# Side-chain swaps in a minibinder for a YkgJ family cysteine cluster protein

The target was a YkgJ family cysteine cluster protein from Eubacteriales.

Target sequence: MDSKQWRKIYKKVYRIIGNKTPLYGDCGLLCQRACCQGDSDDGMLLFPGEEVIFMNKPVSPYFSLSPVSVGKGVKGVFAVCDGTCNRKHRPLACRIFPYLPILDHNQSVEIIKDPRATICPLIHLENEDAHGVMDPTFIDSLYEAFDYLVRFEGVSEFLEAVYHNAKEVKVVRDLFLNNNK

Starting binder: SDLIDKILELFRYPPQSPKGREIIREILEILEEEEGEVEEEIESASGESRARLEELRDRLRRAKKILRRLLSNQ

Co-folded model of the target and the binder:
């Protein structure tokens, strides 16, 4: 896959999601943009091929990219934002937060709550009190976007590696926060 | 509580990020110290108290193994 192909793919993926957020309106208004607020430590793992969007203008001045290993032989690129949140320039992982695409046992896309996303108030609001606030078209757009994206080189392996890491982080938390049984 | 606070902080940052890696290292240091203290207590413990300490030691060891794996990107 070359850079032109990846740019076309991610332009379509971003268009499918559009400006939708997990809540009706801009979820940054509720959490004061906690998931998009930057300091030198805030950043997101890019999806396979997504780095081509962030290597060129107009977005490249706002992001520092570094190679990382995701595990299981999977390579990735980590993007750190300079602290200015522009919804047009957000990485895909930021646009879908607090949700995570995974592959079920049939290799079909499933959209789950990211086990690592404890800072997002939406994780707690998806309990009984928040059901009337969530935008169901956002979830539908995630299914449409990832049903498309999963077809492309390296994406399935990336989703599996990310989910494995998320589960391992959750196990560590559960060893100490859920030991009251 | 310092361990619990650090574990909760870990969820705020991807483990591949510079901050996430630093938090993992801090947690590993705490777990090493806690494990050493538990091992000393096991030496003089018996019965149910010893069993509880051994179970805690096993959780500390399992957490260390997972965090080291995350730090090495394996």
């Amino acid at each position: 896959m070359d850079s032109k192909q990846w740019r076309k793919i991610y332009k379509k993926v971003y268009r499918i999601i559009g400006n939708k957020t997990p809540l009706y309106g801009d979820c940054g208004l509720l959490c004061q943009r906690a998931c998009c607020q930057g300091d030198s430590d805030d950043g997101m793992l890019l999806f396979p091929g997504e780095e081509v969007i962030f290597m060129n203008k107009p977005v490249s001045p706002y992001f520092s990219l570094s190679p990382v290993s995701v595990g299981k032989g999977v390579k990735g690129v980590f993007a750190v934002c300079d602290g200015t949140c522009n919804r047009k320039h957000r990485p895909l992982a930021c646009r879908i937060f607090p949700y995570l695409p995974i592959l079920d046992h049939n290799q079909s896309v499933e959209i789950i709550k990211d086990p690592r996303a404890t800072i997002c108030p939406l994780i707690h609001l998806e309990n009984e009190d928040a059901h009337g606030v969530m935008d169901p078209t956002f979830i539908d757009s995630l299914y449409e976007a990832f049903d498309y994206l999963v077809r492309f080189e390296g994406v399935s392996e990336f989703l599996e590696a990310v989910y494995h890491n998320a589960k391992e982080v959750k196990v560590v938390r559960d060893l100490f926060l859920n030991n009251n049984k | 509580s310092d361990l619990i606070d650090k574990i909760l902080e870990l969820f705020r940052y991807p483990p591949q990020s510079p901050k996430g890696r630093e938090i993992i290292r801090e947690i590993l240091e705490i777990l090493e110290e806690e494990e050493g203290e538990v091992e000393e207590e096991i030496e003089s413990a018996s019965g149910e108290s010893r069993a509880r300490l051994e179970e805690l030691r096993d959780r500390l060891r399992r957490a260390k193994k997972i965090l080291r794996r995350l730090l090495s990107n394996q």

All structures and outcomes were computed, and none was checked by experiment.

## The helices and the binder's tail

The first candidate combined L3M, P15F, R62Y and N73S. Binder L3 and R62 had rested against target F176 and L175, respectively, P15 had grazed target R116 and V169, and N73 had formed a backbone hydrogen bond to target S69. The result was a large predicted loss. The binder could not be placed reliably, so no single swap could be blamed.

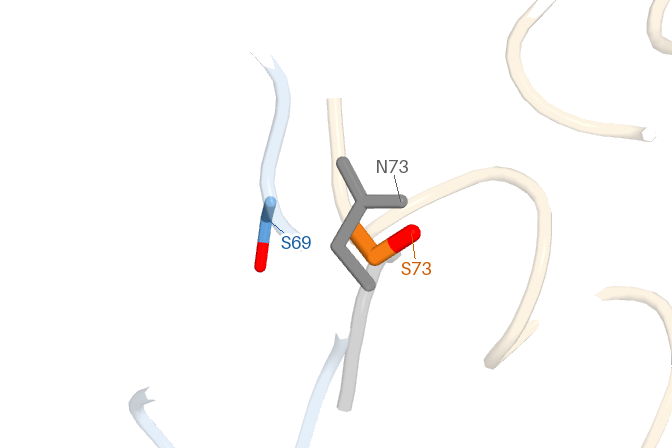
N73S beside target S69, with the old side chain in gray, the new one in orange and target residues in blue. In every panel, a dashed line is a polar contact in that particular model; some don't hold up in repeat predictions, and the text doesn't count them.

L3M was tried again with R12K, R69Y and N73E. Binder R12 had no stable partner, while R69, in helix 3, formed a salt bridge with target E168. A loss was predicted, again with an uncertain pose. Tyrosine cannot preserve that charge pair, but its share of the loss was unknown.

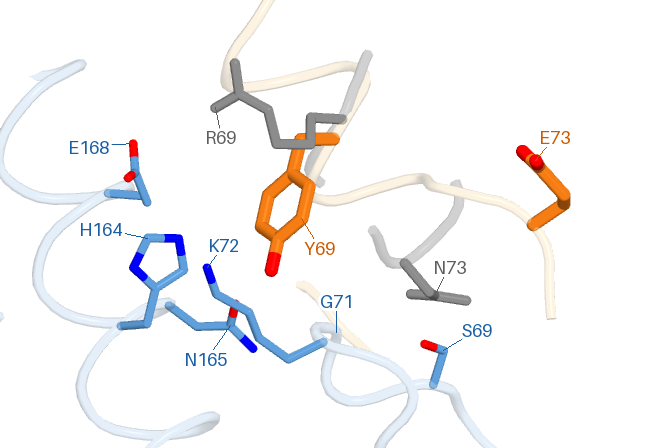
R69Y and N73E near target S69, N165 and E168.

## The loop between helices 1 and 2

P15S replaced the proline that grazed target R116 and V169. The prediction was essentially unchanged, and the starting design was kept. Serine donated or accepted a hydrogen bond at target N165, perhaps offset by lost contacts between binder F11 and target K170 and between binder R69 and target E168.

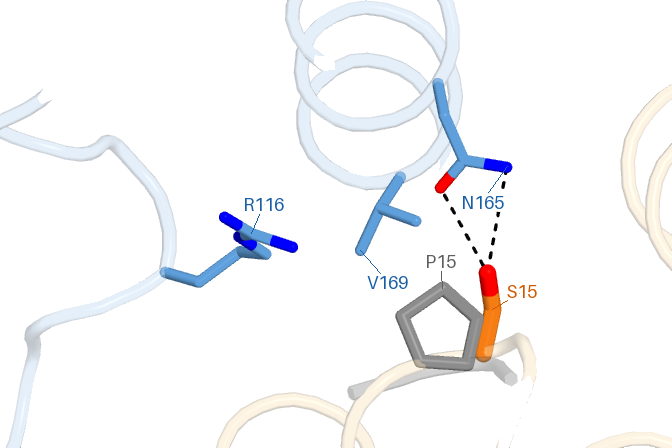
P15S with target R116, N165 and V169.

Q16E altered the next loop residue, which had lain against target V68. It brought a large predicted gain and became the best design so far. E16 contacted target V70 and hydrogen-bonded to target N165. The same side contacts were lost as with P15S, so the benefit probably came from the glutamate itself, a strong hydrogen-bond acceptor with the positive target R116 nearby.

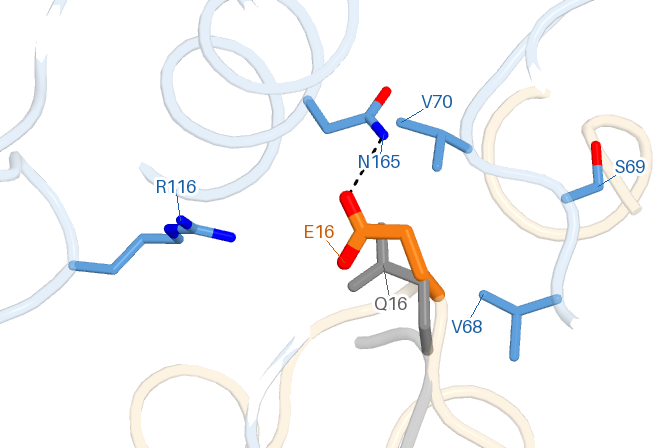
Q16E among target V68, V70, R116 and N165.

## Helices 1 and 3 against the target's C-terminal helix

The next candidate added L8D, F11M, L56Y and L60I. In helix 1, L8 had touched target L177, and F11 target V169 and R173. In helix 3, L60 had touched target F176, while L56 had no lasting contact. Together they gave a predicted gain and were carried forward.

D8 formed a salt bridge with target R173, M11 also reached target R116, and Y56 joined I60 on target F176. Binder R12 traded a salt bridge with target D42 for contact with target I119. The new charge pair and fuller cover of the aromatic ring may both have helped, but neither was isolated.

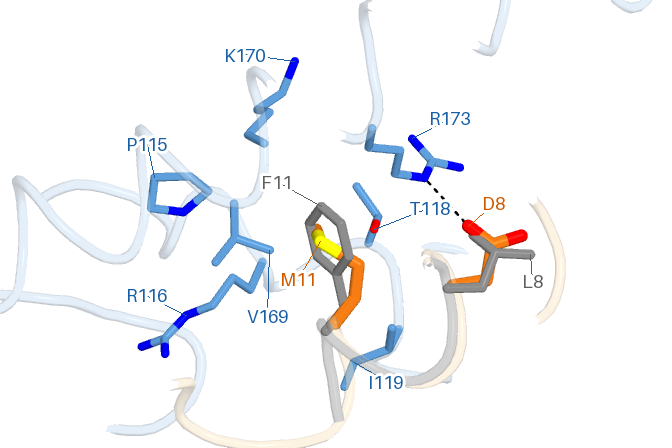
F11M and L8D near target R116, V169 and R173.

Y56F, R59F, R69L and L70F were then made in helix 3. Y56 had contacted target F176, and L70 target N165. R59 had hydrogen-bonded to target N179 and the L175 backbone, and R69 had paired with target E168. This set produced a large predicted loss and was dropped. The phenylalanines all touched the target, but the hydrogen bonds and salt bridge of the arginines disappeared. Nonpolar contact apparently could not replace them.

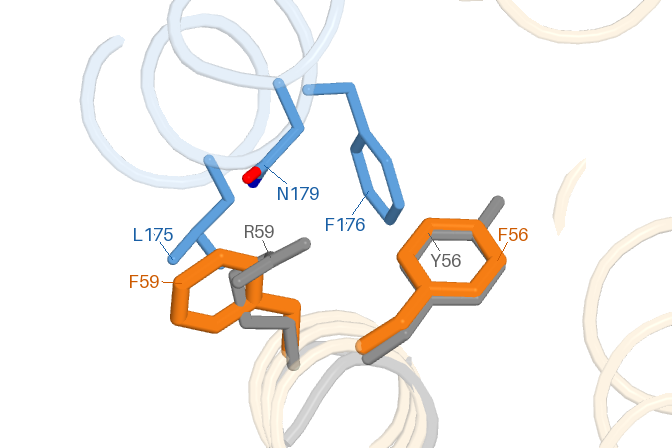
R59F and Y56F beside target L175, F176 and N179.

## The loop and the tail near the target's strands

P15W replaced the loop proline, which now rested on target V169. The outcome was a predicted loss, so proline stayed. W15 lay against target V70 and N165, while binder E16 gave up its hydrogen bond to N165 and paired with target R116. Binder P18 also left target F78. The bulky ring may have pushed the loop into a poorer fit.

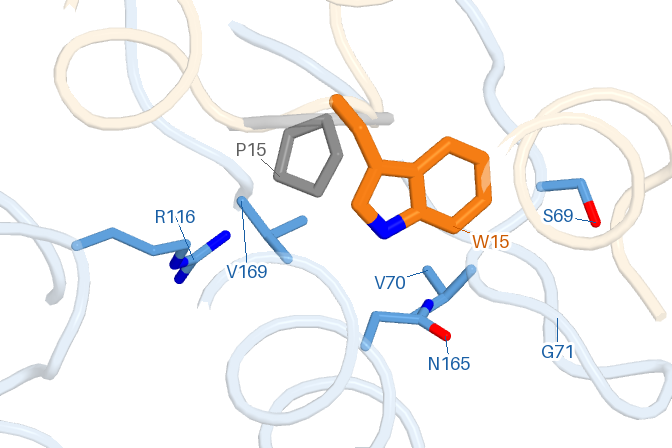
P15W near target V70, N165 and V169.

S17G and Q74E came together. Binder S17 had contacted target F78, and the terminal Q74 had brushed target S69. A predicted gain made this the best design so far. G17 only skimmed F78, but E74 made a backbone hydrogen bond to S69. Binder E16 reached target L45, and binder N73 reached target V70. A more flexible loop or a better anchored tail could account for the gain.

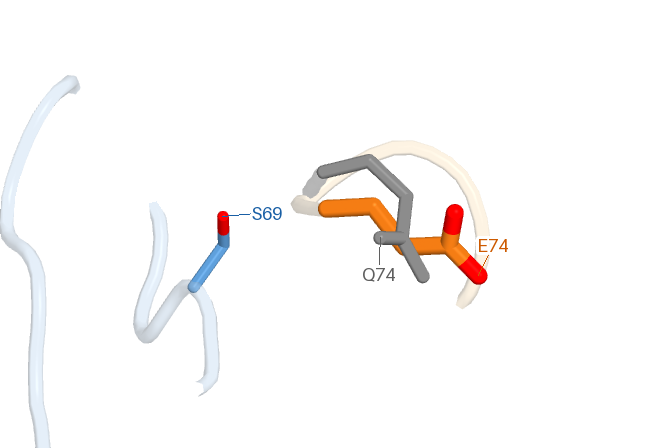
Q74E next to target S69.

## Around target V172 and F176

D8V and I66N changed the aspartate paired with target R173 and a helix 3 isoleucine lying on target E168, V171 and V172. Neither gain nor loss was predicted, and the pair was set aside. V8 brushed target L177, and N66 hydrogen-bonded to the target E168 backbone. New contacts from binder I4 and A63, to target L177 and V172 respectively, may have compensated for those given up.

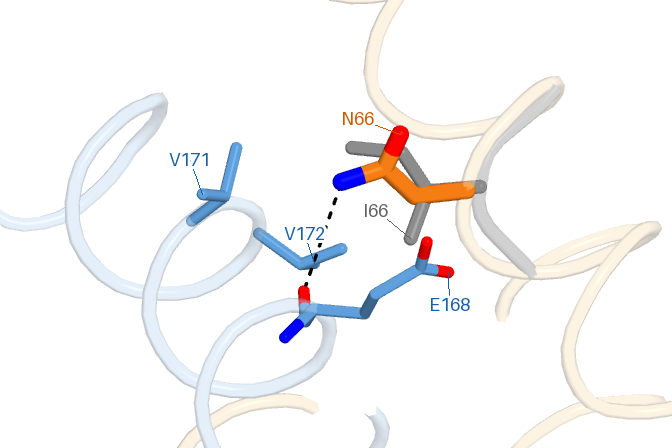
I66N with target E168, V171 and V172.

I7L changed a helix 1 residue that touched target V172, R173 and F176. It made no appreciable difference to the prediction and was not adopted. Leucine kept R173 and F176, suggesting that a similarly sized nonpolar chain sufficed without reaching V172.

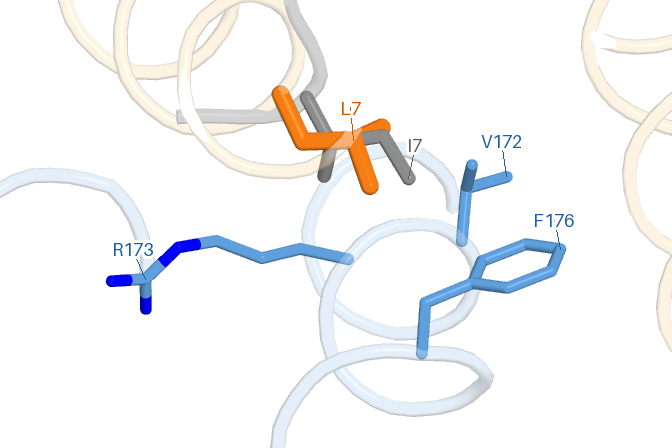
I7L against target V172, R173 and F176.

L31I altered the helix 2 leucine that met target F176. The predicted outcome was level, so leucine remained. I31 reached the ring only lightly, and binder I7 lost target V172. Close contact from position 31 therefore seemed dispensable.

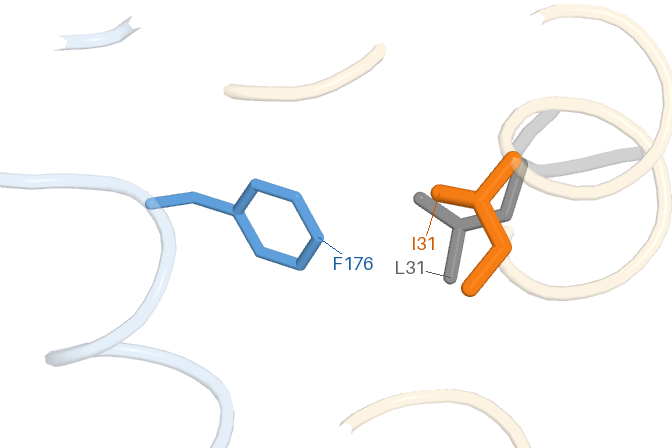
L31I beside target F176.

## The junction of helix 1 and the loop

In the following candidate, P15K removed the proline resting on target V169. This yielded a predicted gain and was kept. K15 itself only grazed target D42, but binder M11 formed backbone hydrogen bonds with target A117 and T118. Binder P14 left target F78, and binder E16 left target V70 and N165.

The gain probably reflected this repositioning, perhaps encouraged by a positive charge near an acidic target loop. Removing proline was unlikely to be the whole reason, since serine and tryptophan had brought no gain in earlier designs.

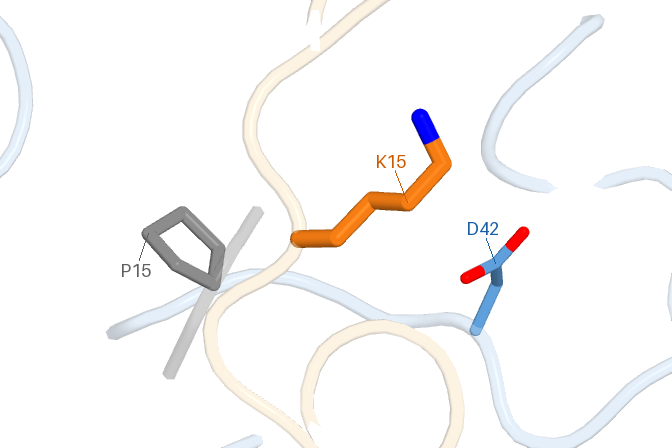
P15K near target D42, with the old binder overlaid on the new pose.

## The rim and the nonpolar face

E34A removed a helix 2 glutamate that formed a salt bridge with target K181. The prediction held steady, and the swap was not retained. Alanine had no stable partner, which suggested that this bridge to the target's last residue contributed little.

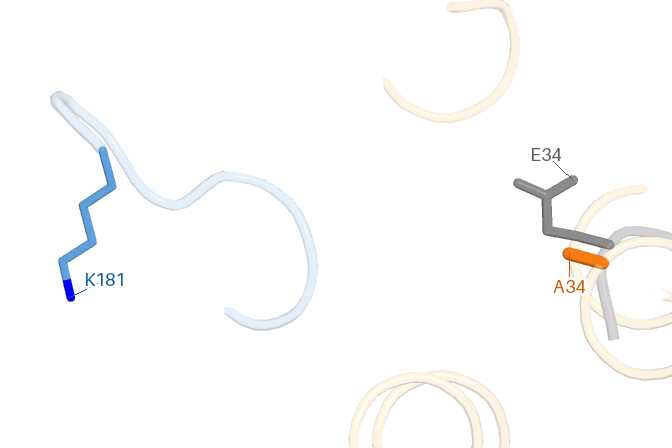
E34A and target K181.

L67M changed a helix 3 leucine in contact with target V172. It led to a predicted loss and was discarded. Methionine still touched V172, but binder I7 lost target F176, and binder M11 lost its backbone pairing with target A117 and T118. The longer chain may have shifted how the binder sat.

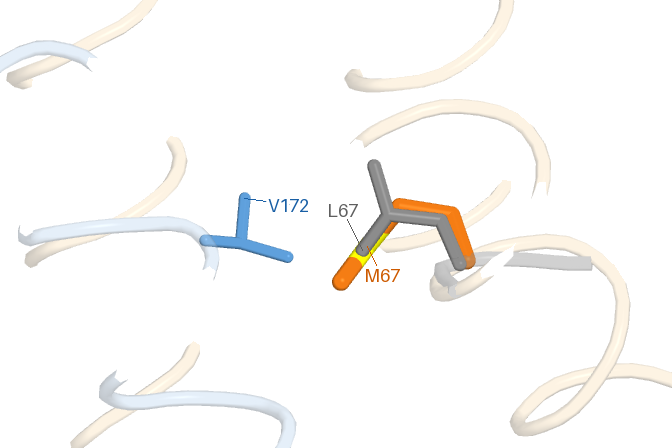
L67M beside target V172.

L31F replaced the leucine facing target F176. Here too a loss was predicted, and leucine was kept. F31 touched the ring, but the backbone pairing of binder M11 again disappeared, as did the contact of binder I7 with target V172. Since isoleucine had been tolerated, added bulk was a plausible cause.

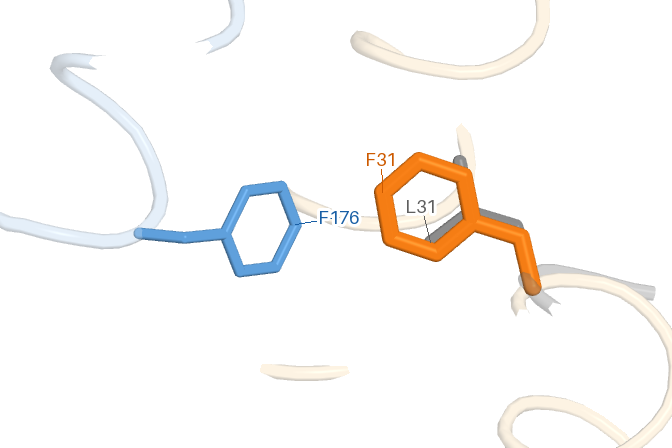
L31F against target F176.

I4V shortened a helix 1 residue that lay on target F176. The candidate showed a predicted loss and was not kept. V4 contacted target L177 instead. Binder E16 regained its hydrogen bond to target N165, but binder M11 lost its bonds to target A117 and T118. Isoleucine's extra reach may have helped hold helix 1 in position.

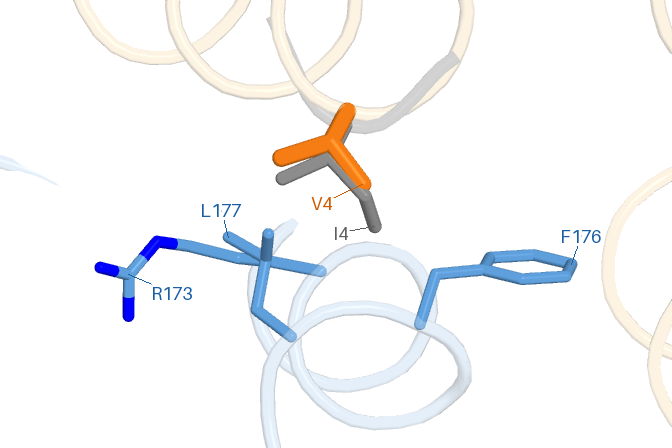
I4V near target R173, F176 and L177.

L67G removed the side chain touching target V172. The predicted interface was about as good as before, and the best design so far stood. G67 had no lasting contact. Taken with L67M, this suggested that an ill-fitting chain cost more than a missing one, although glycine generally destabilizes helices.

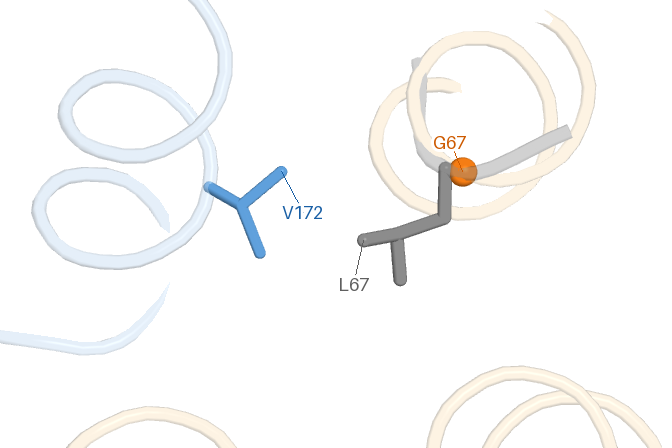
L67G beside target V172.

## What the target favors

The best design overall was the P15K candidate, carrying L8D, F11M, P15K, Q16E, S17G, L56Y, L60I and Q74E. It was a large predicted gain over the start, with a confidently modelled interface.

Final binder: SDLIDKIDELMRYPKEGPKGREIIREILEILEEEEGEVEEEIESASGESRARLEEYRDRIRRAKKILRRLLSNE

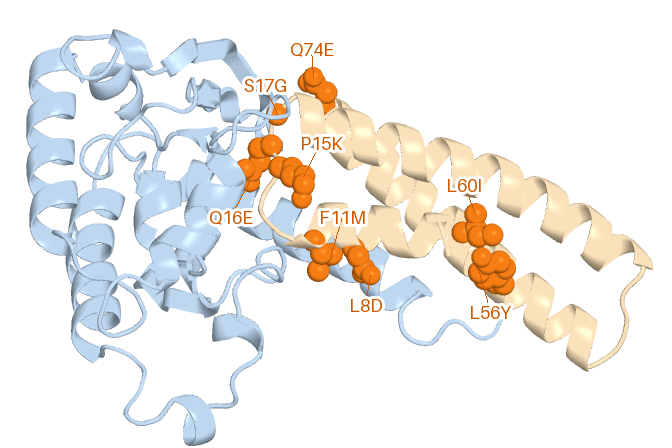
The final complex, with the target in pale blue, the binder in pale orange and side chains that differ from the start as orange spheres.

The predictions favored well-fitted nonpolar cover of target V172 and F176, supplied by binder L3, I4, I7, Y56, I60, A63 and I66. Position 4 did better with isoleucine than valine, and positions 7 and 31 accepted leucine or isoleucine.

In the loop, the favored residues were glutamate at 16, which finally paired with target R116, and lysine at 15. Binder M11, R12 and Y13 made backbone hydrogen bonds along target R116 to I119, and those from M11 vanished in each later predicted loss. Binder Y13 and P14 met target F97, while N73 tied the tail to target S69 through G71.

The predictions also supported keeping binder R59 and R69 for the target L175 backbone and E168, though these were changed only in groups. The salt bridge from binder E34 appeared optional. They disfavored tryptophan at 15, phenylalanine at 31, methionine at 67, and wholesale replacement of helix 3's polar contacts with nonpolar side chains.